# Tuning a minibinder against a DUF5365 family protein

The target is a DUF5365 family protein from Bacillaceae: MKVLFASTKEQEEKINELVNYFYSDIFPYYYDDEEIAEFKNIGVLKIEKHHFEKIGTLKEAYQVIASLQTIIVILEEKIHKKMNKRYEEIFNHNVQILNKYTIESIS

The starting binder is an 85-residue minibinder: MRLWEEVRDELRRLLAEVPDGEEHEDERAVLEVAVEQLDEFADLYAAIAASPEATPEQIERVDEYPEAVALGNLREYERARARRQ

Computed backbone of the complex, before any changes:
């Protein structure tokens, strides 16, 4: 049975938009071009067919979207400000959600 | 009370009203994740507002982004409901 039916086409499109935003608008503040190229090579945040196959429910797909959005929020604020302990806790929680689906993360 | 907090409370109310049954799973899923996400944003907002190093721009953006996410969550709920029909 095809696992792609657990996530909607709209959810998949949103995930891809968020990942593209990481590479275009977040990573350049933290990493140089060579590091970003290596991230692309190893697949950091890359979400492929086998990841979608692990996302077994619509709720889990929405959780991934929410976690990507929250990590973006935190990293955008960190560009301008020191991260405090509560930010780290929320960041790590959302990285753990991505790790549950074997999505390669940035920390 | 801020607008995004009002939207979060509305999403909680909608969640409490979702009927049992598989045909409502999409609606329930959107609402459960949305409430959890906005609760995390409340913690972020409180932490930023309490920081002595917070800039006026940082404080302003804290309100703006949760509102955008909350309205997006309402749209996702409406889409899930429409897919049921």
């Amino acid at each position: 049975m095809k696992v792609l039916f657990a996530s909607t086409k709209e959810q998949e499109e949103k995930i891809n938009e968020l990942v593209n935003y990481f590479y275009s608008d977040i990573f350049p503040y933290y990493y140089d071009d060579e590091e970003i190229a290596e991230f692309k090579n190893i697949g950091v945040l890359k979400i492929e067919k086998h990841h979608f196959e692990k996302i077994g429910t619509l709720k889990e797909a929405y959780q991934v979207i929410a976690s990507l959005q929250t990590i973006i929020v935190i990293l955008e604020e960190k560009i301008h400000k020191k991260m405090n302990k509560r930010y780290e806790e929320i960041f790590n929680h959302n990285v753990q959600i991505l790790n549950k689906y074997t999505i390669e993360s940035i920390s | 009370m801020r607008l995004w907090e009002e939207v979060r409370d509305e999403l909680r109310r909608l969640l409490a009203e979702v009927p049992d049954g598989e045909e409502h799973e999409d609606e329930r899923a959107v609402l459960e994740v949305a409430v959890e996400q906005l609760d995390e944003f409340a913690d972020l907002y409180a932490a930023i507002a309490a920081s002595p190093e917070a800039t006026p721009e940082q404080i302003e953006r804290v309100d703006e982004y949760p509102e955008a996410v909350a309205l997006g969550n309402l749209r996702e709920y409406e889409r899930a409901r429409a897919r049921r029909q």

The site is mostly helical. The binder's second helix lies across it, from target L58, K59 and Y62, past V73 and I74, to R86, Y87 and I90. Its third helix adds contacts alongside.

Nothing here is measured in a lab: every structure and outcome is a computed prediction. Each mutant is built on the best design so far, called the template, and compared with it.

## A29W and Y65N

Binder A29, in helix 2, rests against target K59, while Y65, in helix 3, lies on target V73. Under these changes, the interface is predicted to become much weaker.

No reliable bound arrangement emerges. Tryptophan may crowd a tight spot, or asparagine may leave the valine uncovered.

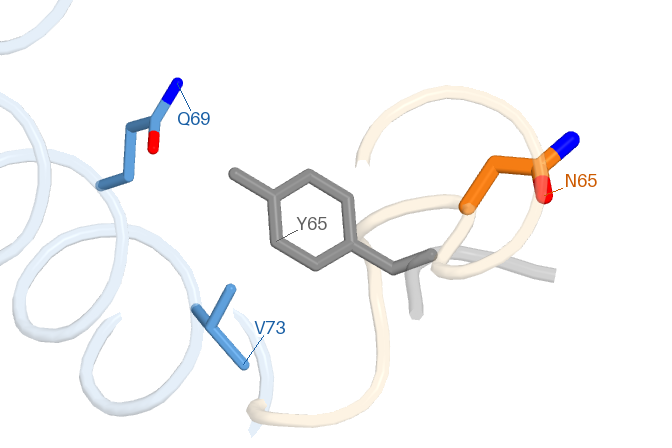
Y65N laid onto the template's pose near target Q69 and V73, with the old side chain gray, the new one orange and target residues blue. In every panel, a dashed line is a polar contact in that particular model; the text follows the consensus of the predictions, so the two can differ.

## D43E and R61M

Binder D43, in helix 2, forms a salt bridge with target R86, and R61, in helix 3, forms another with target E77. With both changes in place, the modelled binder falls far short of the template.

Its placement becomes uncertain. Lengthening one charged side chain and neutralizing the other could disturb both pairings.

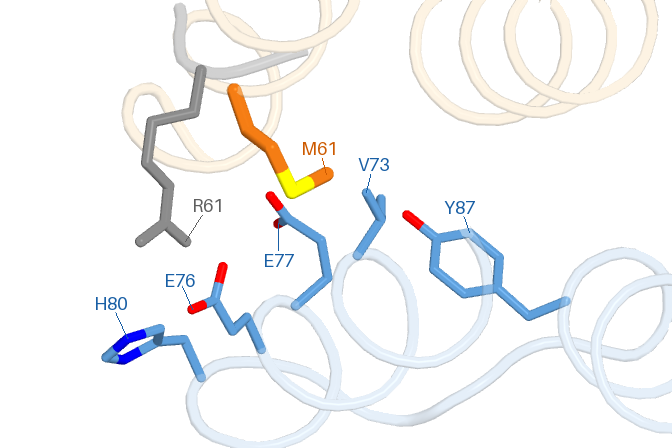
R61M laid onto the template's pose, near target V73, E76, E77, H80 and Y87.

## E53D and V69E

Binder E53, in a loop, has a backbone hydrogen bond with target K81, and V69, in helix 3, grazes target Q69. Once both are changed, the predicted interaction is badly undermined.

There is no dependable pose to inspect. A charge at position 69 may be costly to bury, though the loop change could also matter.

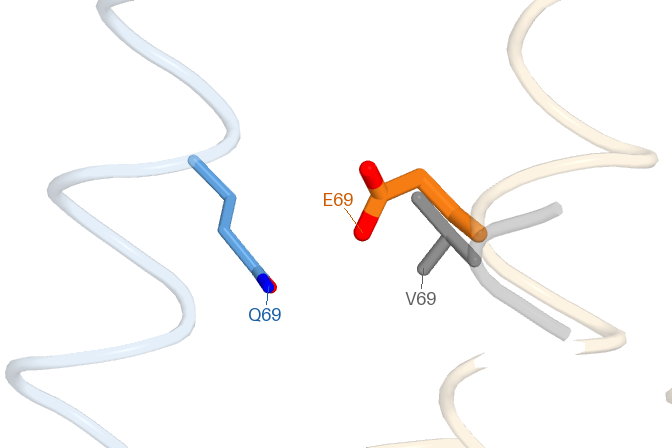
V69E beside target Q69.

## Q37K and E40Y

In helix 2, binder Q37 touches target A66 and hydrogen bonds to target Q69. Binder E40 does likewise with target I90 and N94. This mutant's computed grip is far looser than before.

It finds no convincing pose. A positive charge and a bulky ring may fit poorly where the original side chains make specific hydrogen bonds, but their effects cannot be separated.

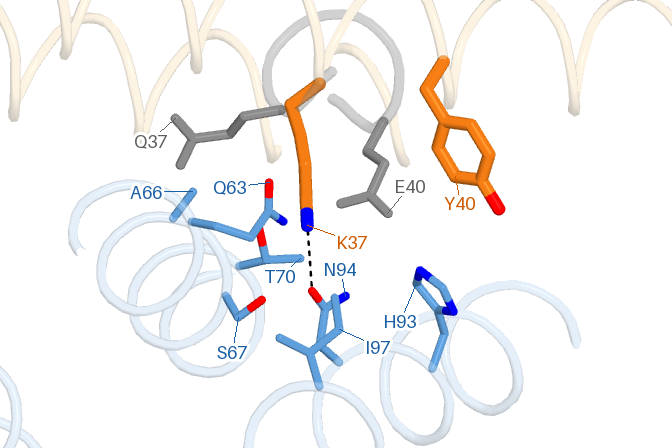
Q37K and E40Y among target residues including A66, T70, H93 and N94.

## G72E

Binder G72, in helix 3, has no consistent contact with the target. With glutamate there, the binder is expected to bind more tightly.

E72 forms a salt bridge with target K14 and a hydrogen bond with target Q69, although binder I48 loses contact with target Y87. The new bonds may help, as may replacing a flexible glycine within a helix. This mutant becomes the template.

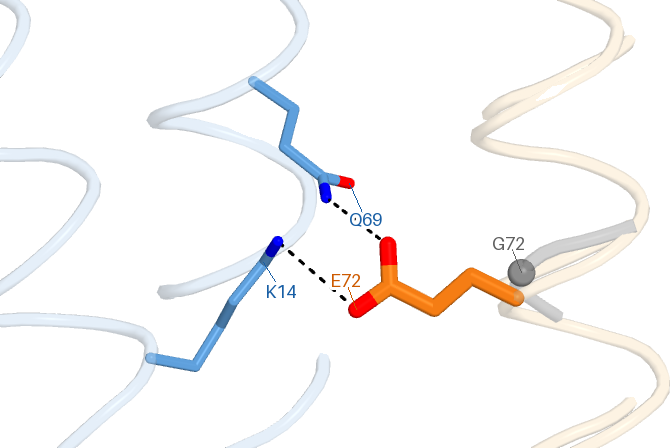
G72E with target K14 and Q69.

## D43E

Binder D43, which lies against target R86 and pairs with its charge, now changes alone. Under D43E, the predicted interface becomes weaker.

The salt bridge survives, but the close packing goes, as does a hydrogen bond from binder E76 to target Y62. The shorter aspartate seems to fit the spacing better.

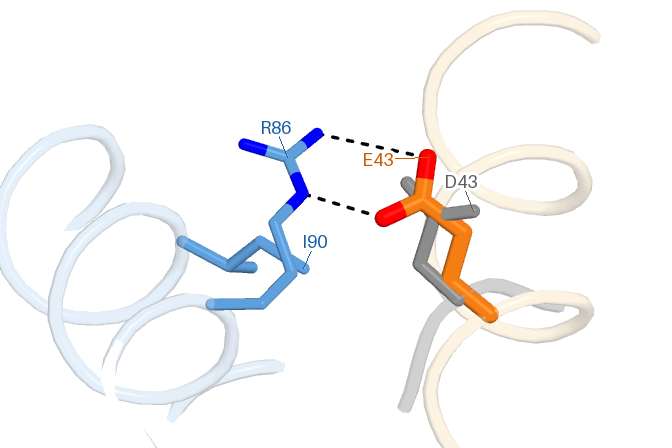
D43E with target R86 and I90.

## I48L

Binder I48, in helix 2, currently leans on target E77. With I48L in place, the binder is predicted to match the template.

Leucine only brushes target E77, K81 and Y87, while binder Q37 gains a hydrogen bond to the backbone of target A66. These differences may offset each other. The change is not kept.

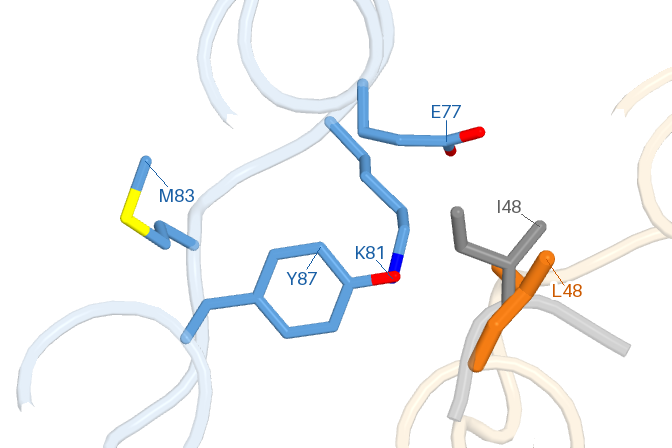
I48L with target E77, K81, M83 and Y87.

## V30A

Binder V30, in helix 2, sits against target Y62. Once V30A is made, the modelled interaction is weakened.

Alanine still reaches the tyrosine, but the binder shifts. Binder D26 and A29 gain contacts with target Y62, while binder E76 loses its hydrogen bond there and E32 loses its packing against target K59. Valine's bulk probably helps seat the helix.

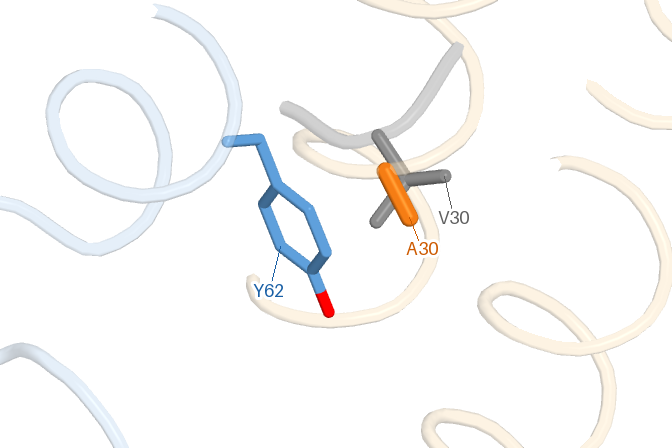
V30A beside target Y62.

## E36P

Binder E36, in helix 2, makes only glancing contact with target H93. The E36P mutant's predicted grip is tighter than before.

Proline makes no lasting contact itself. Elsewhere, binder Q37 bonds to the backbone of target A66, I48 regains target Y87, and V69 settles against target Q69. Proline usually disrupts helices, so a local adjustment may happen to improve this fit. E36P joins the template.

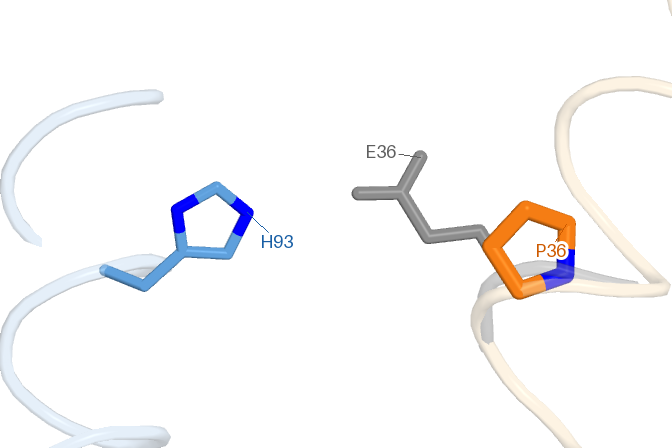
E36P near target H93.

## E40Q and I48S

Binder E40 touches target I90 and hydrogen bonds to target N94, while I48 contacts target E77 and Y87. With both changes, the binder is expected to bind about as before.

Q40 keeps both contacts, suggesting that they need no charge. S48 trades its packing for a hydrogen bond to target K81. The template stays.

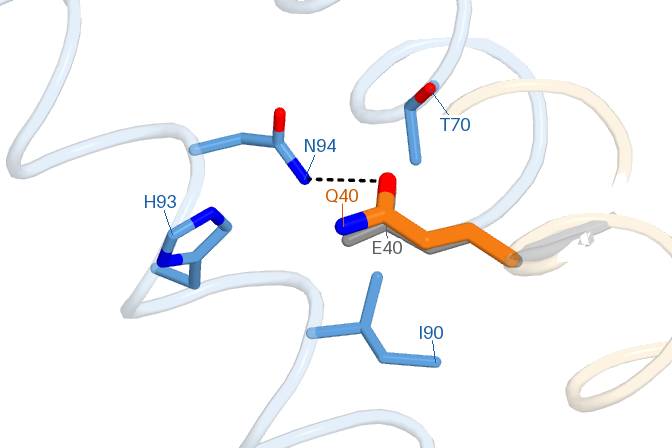
E40Q with target T70, I90, H93 and N94.

## E32L

Binder E32, in helix 2, lies along target K59 and forms a salt bridge with it. Under E32L, the computed interface becomes neither clearly stronger nor weaker.

The pose, however, is different: L32 meets target V73, E77 and Y87, at the other end of the site. The tie therefore does not show that the salt bridge is dispensable in the original pose. The change is not kept.

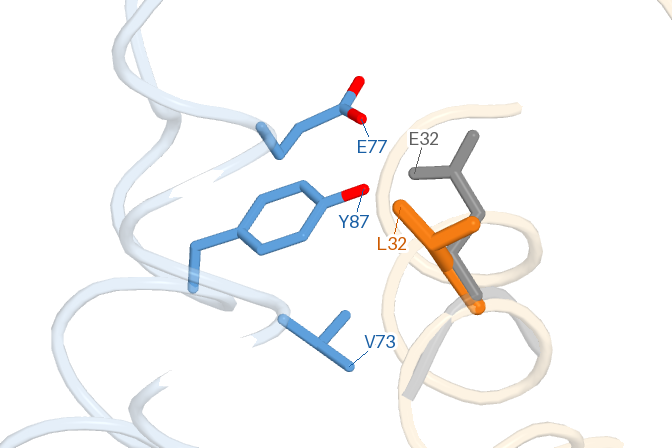
E32L with target V73, E77 and Y87, the old binder laid onto the new pose.

## R2P and I48L

Binder R2, in a loop at the chain's start, has no stable target contact. I48 rests on target E77 and Y87. With both changes in place, the binder is predicted to outbind the template.

P2 also makes no stable contact, L48 only skims its two neighbours, and E40 gains a hydrogen bond to target H93. The changed residues' contacts do not explain the gain. I48L alone is neutral on an earlier template, which hints at a role for R2P without proving it. Both carry forward.

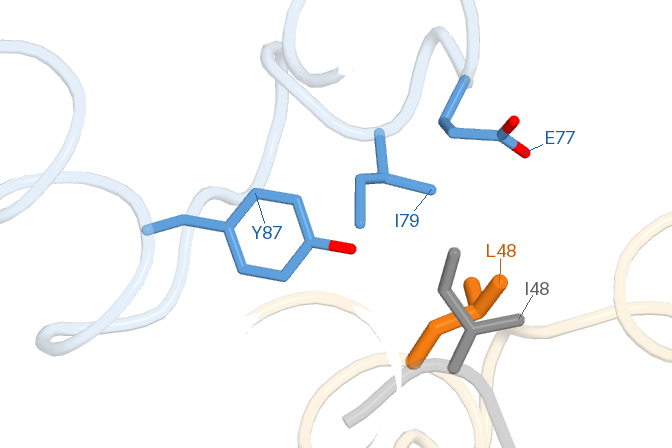
I48L with target E77, I79 and Y87.

## D43Y

Binder D43 still holds its salt bridge with target R86. Once D43Y is made, the predicted interaction is undermined.

Tyrosine hydrogen bonds to target R86 and lies against it and target I90, but the salt bridge is gone, along with binder E40's bond to target H93. Together with D43E, this suggests that both charge and short reach matter here.

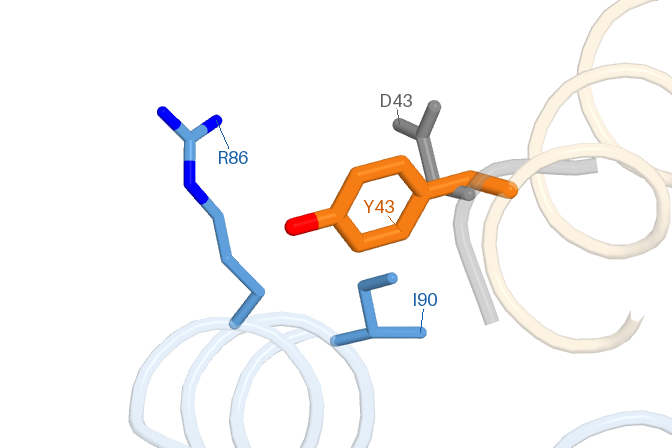
D43Y with target R86 and I90.

## L44G and R61N

Binder L44, in helix 2, nestles among target I74, Y87 and I90, with a backbone hydrogen bond to the tyrosine. R61 pairs with target E77. This mutant's modelled grip is far looser than before.

No trustworthy pose remains. Glycine plausibly removes a hydrophobic anchor and loosens the helix, though losing the arginine may contribute.

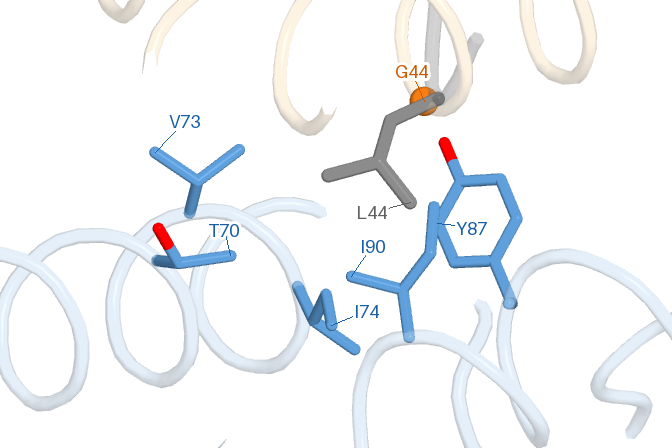
L44G laid onto the template's pose, with target T70, V73, I74, Y87 and I90.

## Y45R and Y65R

Binder Y45, in helix 2, and Y65, in helix 3, both touch target V73. With two arginines instead, the binder is expected to bind more tightly.

R45 has no persistent contact. R65 stretches along target Y21, I72, V73 and E76, hydrogen bonding to the tyrosine and forming a salt bridge with the glutamate. Binder E53 also gains contact with target M83. Arginine's long nonpolar stem and charged tip seem suited to this mixed patch, although neither change is tested alone. Both enter the template.

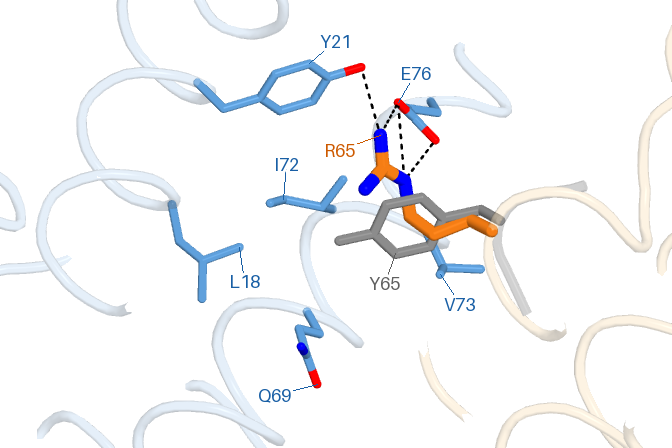
Y65R among target residues including Y21, I72, V73 and E76.

## E72S

Binder E72 pairs with target K14 and hydrogen bonds to target Q69. Under E72S, the predicted interface stays about as strong.

Serine loses both bonds and scarcely reaches target K14. The earlier gain at this position may therefore owe more to replacing glycine than to the salt bridge. The template keeps E72.

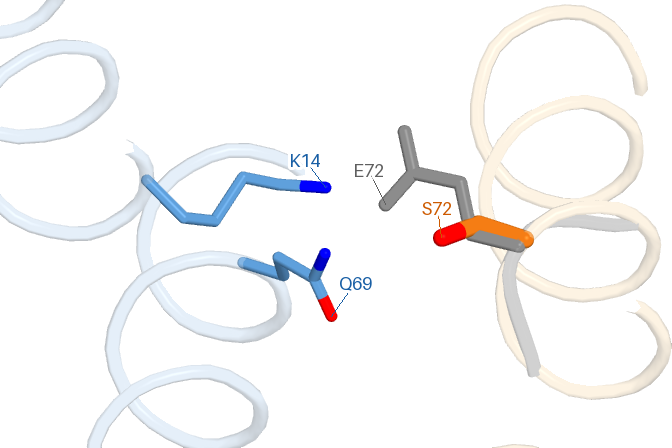
E72S with target K14 and Q69.

## The final design

The best design carries R2P, E36P, Y45R, I48L, Y65R and G72E. Its modelled interface is confident, and it is predicted to bind far better than the starting binder.

Its sequence is: MPLWEEVRDELRRLLAEVPDGEEHEDERAVLEVAVPQLDEFADLRAALAASPEATPEQIERVDERPEAVALENLREYERARARRQ

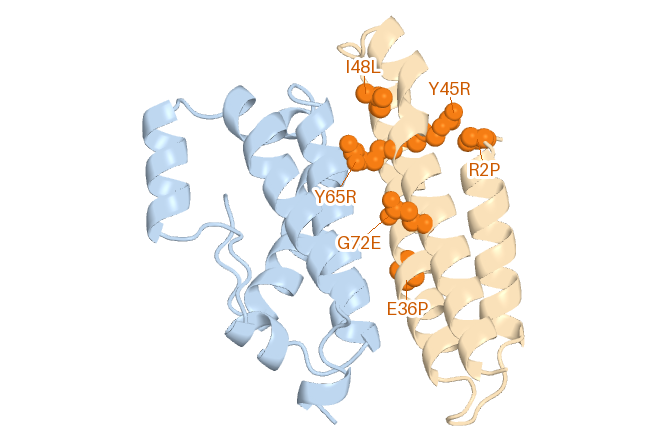
The final complex, with the target pale blue, the binder pale orange and side chains that differ from the start as orange spheres.

## What this target wants

The predictions favor a hydrophobic stripe along binder helix 2: V30 and V33 against target Y62, F41 against target T70 and V73, and L44 among target I74, Y87 and I90. Of these, only position 30 is tested alone, and there valine beats alanine.

Around that stripe, they favor well-fitted polar groups. Binder Q37 bonds to target A66 and Q69, and either glutamate or glutamine at 40 reaches target N94. Position 43 prefers a short aspartate facing target R86 over glutamate or tyrosine.

On helix 3, the favored design has arginine at 65, introduced together with R45, spanning target Y21 and E76. Glutamate and serine both serve at 72. Back on helix 2, position 48 appears tolerant, and proline at 36 seems to help indirectly.

The predictions argue against glycine at 72, shrinking V30 and enlarging D43. They also warn against the paired changes that strip L44 and R61, replace Q37 and E40 with lysine and tyrosine, combine W29 with N65, or combine D53 with E69, although the blame within each pair remains unresolved.